Student: What surface does this minibinder cover? Its target is a NIF system FeS cluster assembly NifU N-terminal domain-containing protein.

Target sequence: MDHFRNPRNMGKMEDADSVGEVGNPVCGDLMYIYIKVIKENDQEVLDKITFQTFGCAAAIATSSMVTELAEGKTLDEALEITRGDVADSLDGLPPVKMHCSNLAADGLHLAIKKYREKKNKK

Starting binder: SYYKDFIEILKELGLSKKEALDAQVEARKDPENKETYIEKMEEVENNPEDQRKALREALEFLKEIIEKKKASN

Computed backbone of the complex, before any changes:
């Protein structure tokens, strides 16, 4: 409830290094996860993460929670964040929401994957 | 699912997905608009029999936010 009413890091990021767009056409949620990456001591770190999400309270809350869990993490650490980790951090989600509205971790992973693909140009 | 309804209603209202997302952010900046928007989205979640109607009302509110912002410029 707190993350739905008072989401952290909600908004588009004009200078994002990558964006992950995920949605579930069955459930109707739409999420954009924006990331900004910096290099610290030979590692790439998530300097800033924001989101824009249209959907139910669970979609907003999971998007907000994933930005808090991932902030300051290396890209590899952020890839270890699961849907389960997000749900546990919110003290659980209704079972129907676990399958439909808990996509924020996927959005984060997609943003990281796209960032690395862009950086791996030969 | 209401994603299909979401897309159809956006077309009917003449809104893009980006406009609706930006309007949600804008609505949340004002305490009164924030509460109104949250109430409308809670109605979408809590009223499965009238979910499309509730969703339209929420998106119409976001359209009002956009229109008021344009009129203020």
């Amino acid at each position: 409830m707190d993350h739905f009413r008072n989401p952290r890091n909600m908004g588009k990021m004009e200078d994002a290094d990558s964006v992950g767009e995920v949605g579930n056409p069955v459930c109707g949620d739409l999420m954009y996860i924006y990331i900004k990456v910096i290099k610290e001591n030979d590692q790439e770190v998530l300097d800033k993460i924001t989101f824009q999400t249209f959907g139910c309270a669970a979609a907003i809350a999971t998007s907000s929670m994933v930005t808090e869990l991932a902030e300051g993490k290396t890209l590899d650490e952020a890839l270890e964040i699961t849907r389960g980790d997000v749900a546990d951090s919110l003290d659980g989600l209704p079972p129907v929401k676990m399958h439909c509205s808990n996509l924020a971790a996927d959005g984060l992973h997609l943003a990281i994957k796209k960032y690395r693909e862009k950086k791996n140009k030969k | 699912s209401y994603y299909k309804d979401f897309i159809e209603i956006l077309k009917e209202l003449g809104l893009s997905k980006k406009e609706a997302l930006d309007a949600q952010v804008e609505a949340r900046k004002d305490p009164e608009n924030k509460e109104t928007y949250i109430e409308k989205m809670e109605e979408v979640e809590n009223n499965p029999e009238d979910q499309r109607k509730a969703l339209r009302e929420a998106l119409e509110f976001l359209k009002e936010i956009i229109e008021k912002k344009k009129a203020s410029n």

Tutor: It covers strands bearing the target's L30, Y32, Q52 and F54, plus loops around F4, R5, M10, C27 and C56. All structures and binding effects here are computed, not measured. The starting binder is our working design until a variant improves on it.

Student: Is binding diminished in the Y3P variant?

Tutor: No, it is predicted to be undiminished. The binder's Y3, in its opening loop, rests against target P25 and G28. Proline's placement is uncertain, so the contacts offer no explanation. We keep tyrosine.

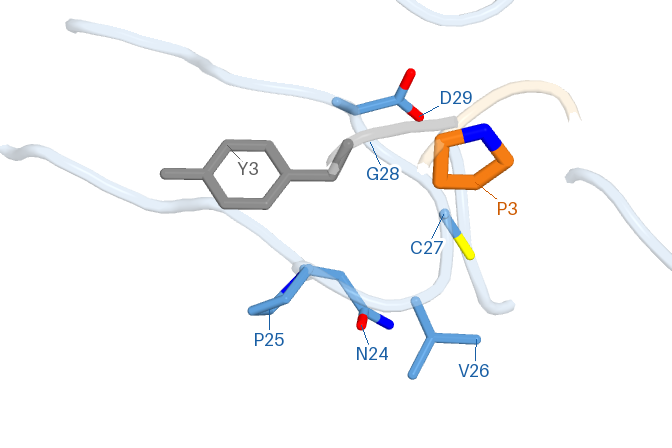
Y3P is shown with the old side chain gray, the new one orange, and target residues N24 through D29 blue. Dashes in these pictures mark polar contacts in a single prediction; some don't hold up in repeat predictions, and the text doesn't count them.

Student: Does K18Q bind more tightly than the working design?

Tutor: No, predicted binding is essentially unchanged. Lysine in binder helix 2 hydrogen-bonds to target Y34 and Q52. Glutamine retains only the Q52 bond, suggesting the other is dispensable. The working design stands.

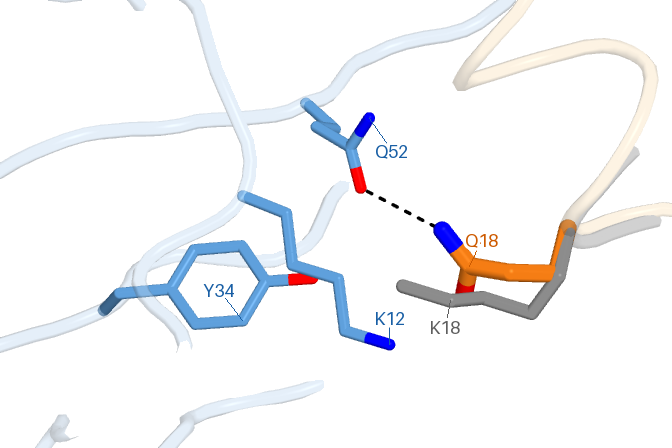
K18Q is shown beside target K12, Y34 and Q52.

Student: Suppose someone swaps in R28Y. Is that an upgrade?

Tutor: Yes, a predicted upgrade, and it joins the working design. Both side chains reach from helix 2 to hydrogen-bond with the target's F4 backbone and touch its P7 and M10. With such similar contacts the reason is unclear, though a rigid ring may suit this nonpolar patch better than flexible, charged arginine.

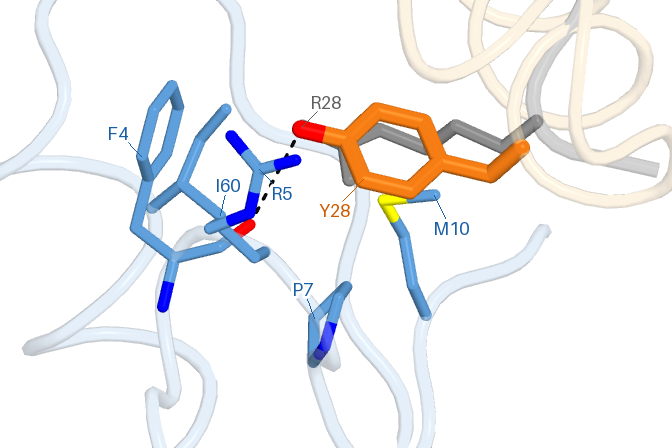
R28Y appears among target F4, R5, P7, M10 and I60.

Student: Does M41L diminish binding?

Tutor: No, modelled binding holds. Methionine in helix 3 touches target F54, whereas leucine touches target F4, perhaps an even trade of hydrophobic contacts. Methionine stays.

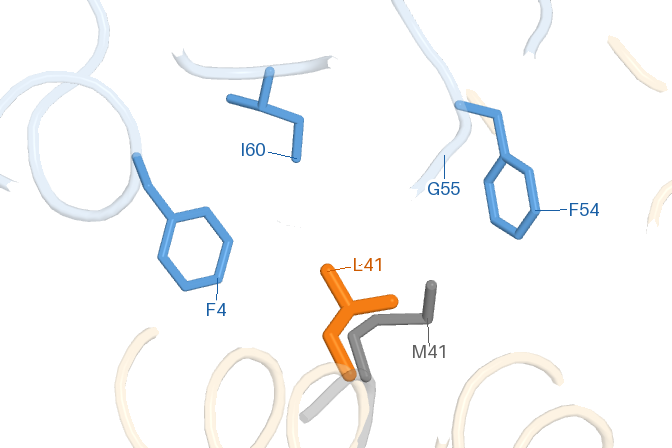
M41L is drawn with target F4, F54, G55 and I60.

Student: Does the E64K variant bind more tightly?

Tutor: No, computed binding is about the same. Neither residue at this helix 4 position makes lasting contact with the target, which probably explains why reversing the charge matters so little. We leave it out.

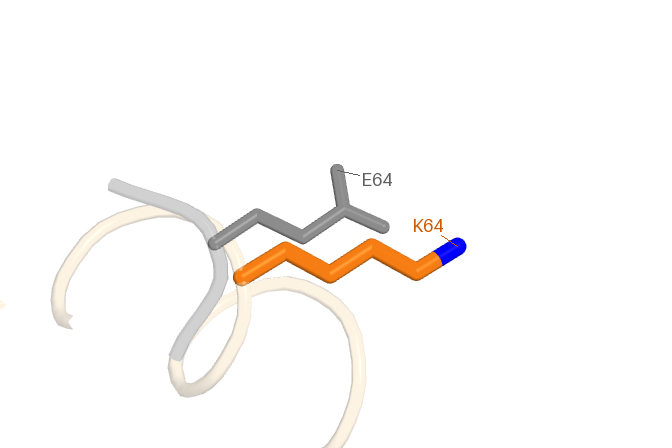
E64K is shown with no target residue close enough to draw.

Student: Would K17V be an upgrade?

Tutor: No, the prediction is more of a wash. Lysine in helix 2 lies against target L30, which the shorter valine only grazes. Binder L55 and L59 also lose contact with target F54, without evident cost. Lysine remains.

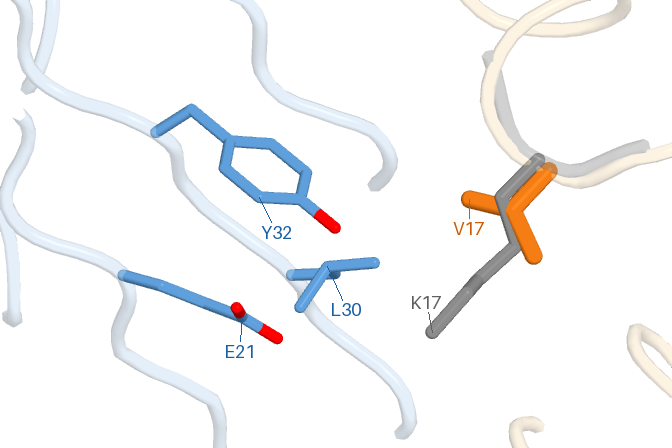
K17V appears near target E21, L30 and Y32.

Student: Is binding diminished with Y2E?

Tutor: No, it is expected to hold. The loop tyrosine touches target F54 and hydrogen-bonds to the C56 backbone, while glutamate merely brushes target C27 and G28. Tyrosine's contacts therefore look expendable, but the working design is unchanged.

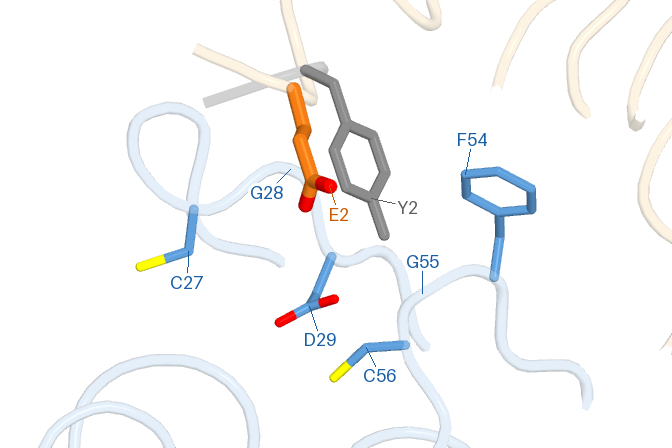
Y2E is drawn with target residues including C27, G28, F54 and C56.

Student: Does K18Q/V25T bind more tightly than the working design?

Tutor: Yes, it is predicted to, and both helix 2 mutations carry forward. In the working design, binder K18 sits near the target's similarly positive K12. Glutamine instead rests against that lysine and hydrogen-bonds to target Q52. Threonine exchanges valine's contact with target M10 for another bond to Q52. Less repulsion and better polar pairing may both help, but K18Q alone is neutral in the starting binder and V25T is not isolated, so neither gets sole credit.

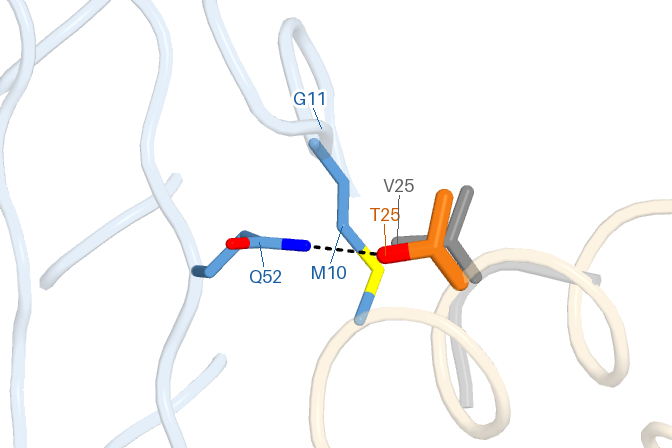
V25T is shown beside target M10, G11 and Q52.

Student: Suppose Q18M goes in next. Is that an upgrade?

Tutor: No, a predicted wash. Methionine meets target Y32 in place of K12 and Q52. Binder T25 loses its bond to Q52, while binder D22 gains a salt bridge to target K12, possibly compensating. We keep glutamine.

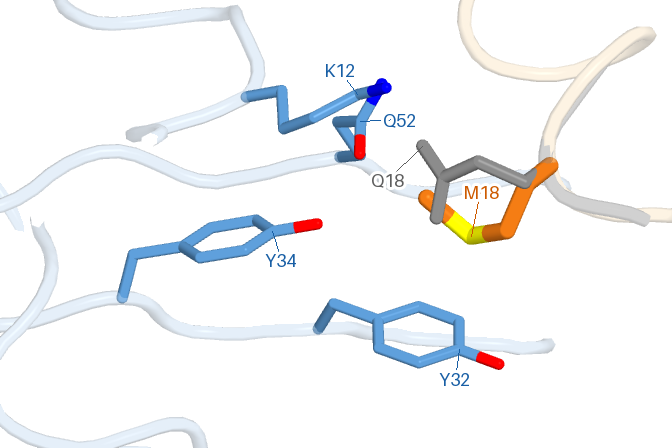
Q18M appears with target K12, Y32, Y34 and Q52.

Student: Is binding diminished in the Q24I variant?

Tutor: No, predicted binding is enhanced, and we adopt the mutation. Glutamine in helix 2 touches target M10 and hydrogen-bonds to the T53 backbone. Isoleucine instead sits against target F54, and covering that ring plausibly outweighs the lost bond. Binder F6 and L21 also gain contact with target L30, and binder K17 forms a salt bridge with target E21.

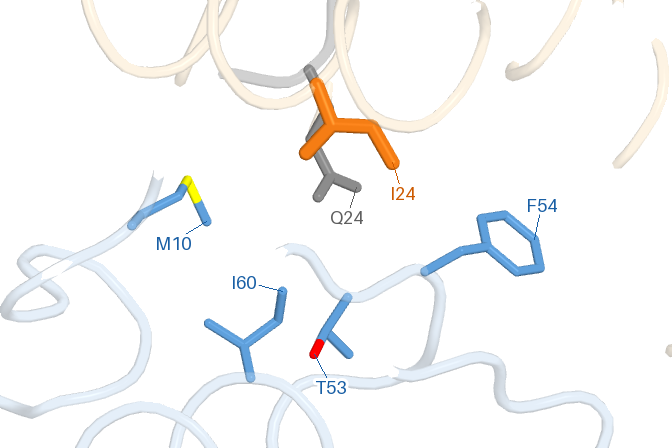
Q24I is drawn among target M10, T53, F54 and I60.

Student: Does Y2P bind more tightly?

Tutor: Yes, modelled binding is tighter, making this the working design. Tyrosine touches target G28 and F54, while proline has no steady target contact. However, neighboring binder Y3 leaves target P25 and gains F54 and C56. Proline restricts the backbone, so it may help by reshaping the loop.

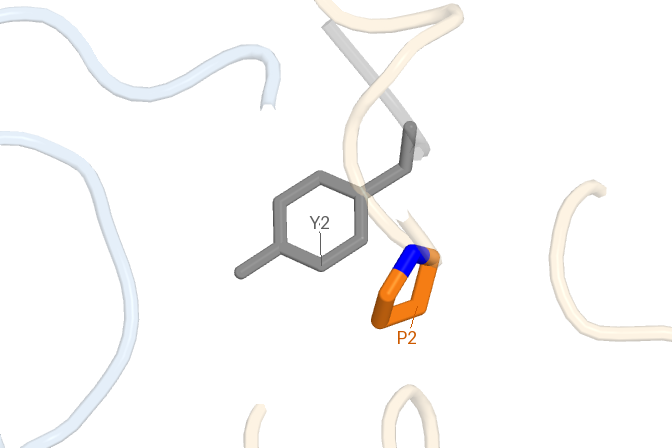
Y2P is shown with the old binder laid onto the new pose and no target residue close enough to draw.

Student: Would swapping in S1N/L21S be an upgrade?

Tutor: No, a large predicted downgrade, so we keep neither. Binder L21, in helix 2, nestles among target L30, Y32, Q52, T53 and F54, whereas small, polar serine reaches only Y32. At the binder's tip, asparagine loses S1's hydrogen bond to the target's C27 backbone. Either loss could contribute.

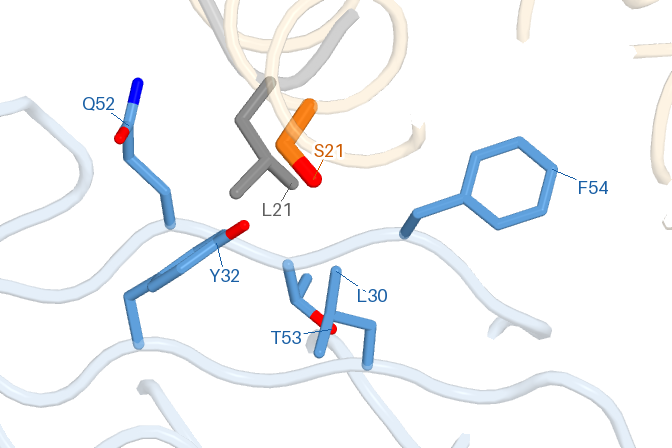
L21S appears against target L30, Y32, Q52, T53 and F54.

Student: Does L21E on its own diminish binding?

Tutor: Yes, predicted binding falls sharply. Glutamate loses target L30 but keeps leucine's other partners, even adding hydrogen bonds to the backbone of target T53 and F54. Those probably cannot repay the cost of burying a charge beside aromatic rings. Leucine stays.

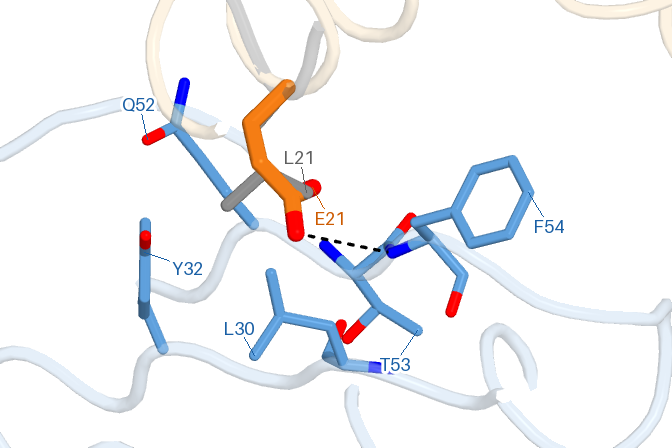
L21E is shown with target L30, Y32, Q52, T53 and F54.

Student: Does E45Q bind more tightly than the working design?

Tutor: No, computed binding is weaker, so we retain glutamate. Its salt bridge from helix 3 to target K97 becomes a hydrogen bond with glutamine, suggesting that the charge matters. Binder S1 and Y3 also lose their respective contacts with target C27 and F54.

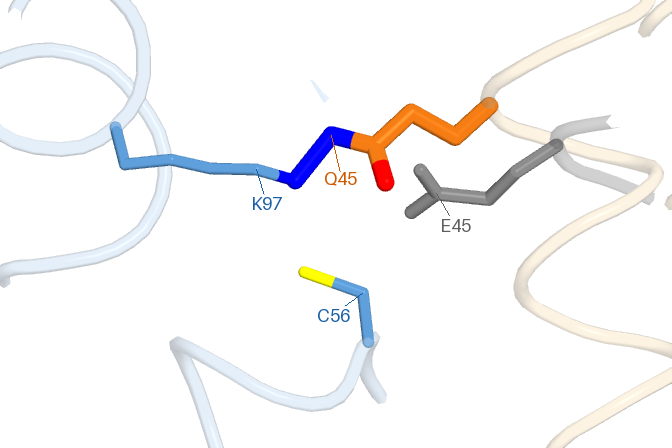
E45Q is drawn beside target C56 and K97.

Student: Suppose someone swaps in I66V. Is that an upgrade?

Tutor: No, it is expected to make little difference. Neither isoleucine nor the smaller valine steadily touches the target from this part of helix 4. The working design stands.

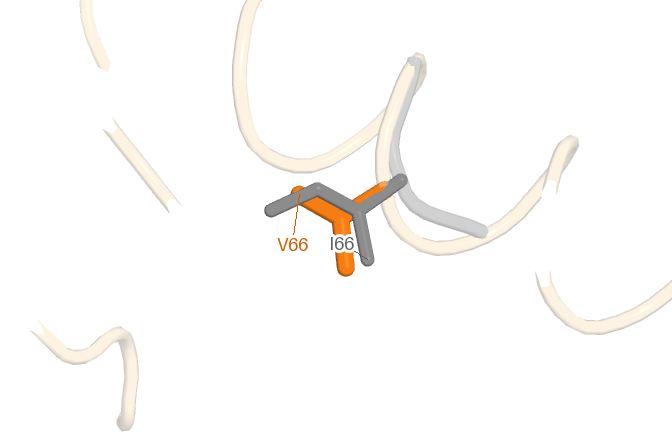
I66V appears with no target residue near enough to draw.

Student: Is binding diminished with S1F?

Tutor: Yes, the prediction is far weaker binding. Serine touches target C27 and bonds to its backbone. Phenylalanine makes backbone-to-backbone bonds with target C27 and G28 and leans on G28 and F54, but binder Y3 loses target F54 and C56. The new ring may displace a more useful one. We keep serine.

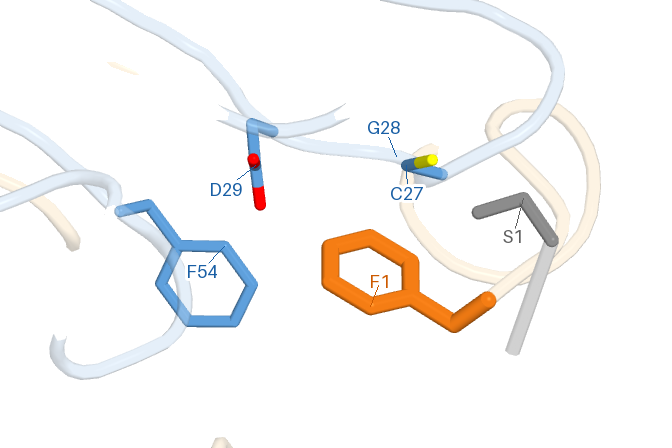
S1F is shown near target C27, G28, D29 and F54, with the old binder laid onto the new pose.

Student: Does I7L/M41L bind more tightly?

Tutor: No, predicted binding is weaker, and both are dropped. Position 7, in helix 1, has no lasting target contact either way. At 41, leucine gives up methionine's contact with target F54 and only skims G55. M41L alone is neutral in an earlier working design, so the cause could be I7L, the pairing or the changed surroundings.

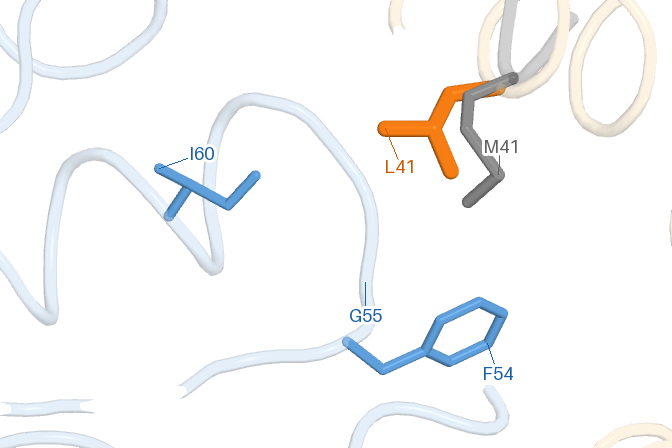
M41L is drawn with target F54, G55 and I60.

Student: Would K68R be an upgrade?

Tutor: No, a wash in the predictions. The mutation preserves a positive charge in helix 4, and neither residue steadily engages the target. Lysine stays.

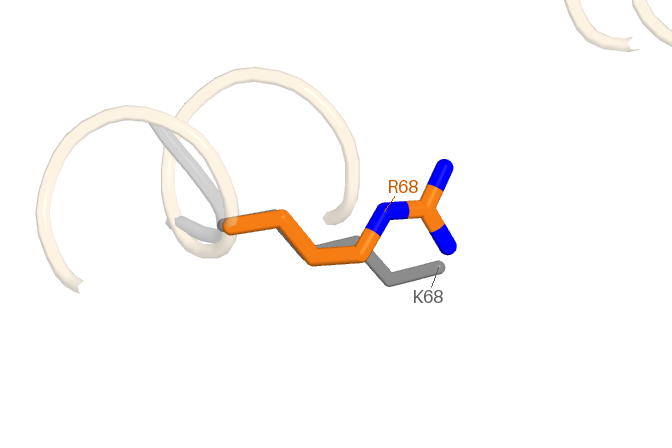
K68R is shown without target residues, as none lies close enough.

Student: Which design is best overall?

Tutor: The one carrying Y2P/K18Q/Q24I/V25T/R28Y. It is predicted to bind far better than the starting binder, with a confidently modelled interface.

Its sequence is: SPYKDFIEILKELGLSKQEALDAITEAYKDPENKETYIEKMEEVENNPEDQRKALREALEFLKEIIEKKKASN

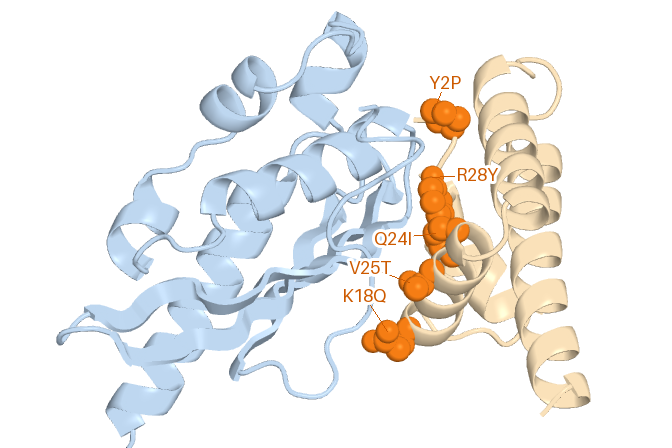
The whole final complex has the target in pale blue, the binder in pale orange, and side chains that differ from the start as orange spheres.

Student: What does this target want from a binder?

Tutor: The predictions favor a hydrophobic center around target F54, supplied by binder Y3, F6, L21, I24, M41 and L55. Leucine at 21 spans the target's strands, and isoleucine suits 24 better than glutamine. Tyrosine at 28 offers the target's F4, P7 and M10 patch both a ring and a hydrogen bond.

Around that center, they favor matched polar groups. Binder Q18, D22 and T25 hydrogen-bond to target Q52, while binder K17, E35 and E45 pair with target E21, R5 and K97, respectively. The charge at 45 appears to matter more than that at 17. The binder's opening loop does best with small serine followed by proline, which seems to position Y3.

The predictions argue against a negative charge at 21, a bulky ring at 1 and neutralizing 45. A small polar residue at 21 is suspect too, and the mutations away from the interface at 64, 66 and 68 offer no expected gain.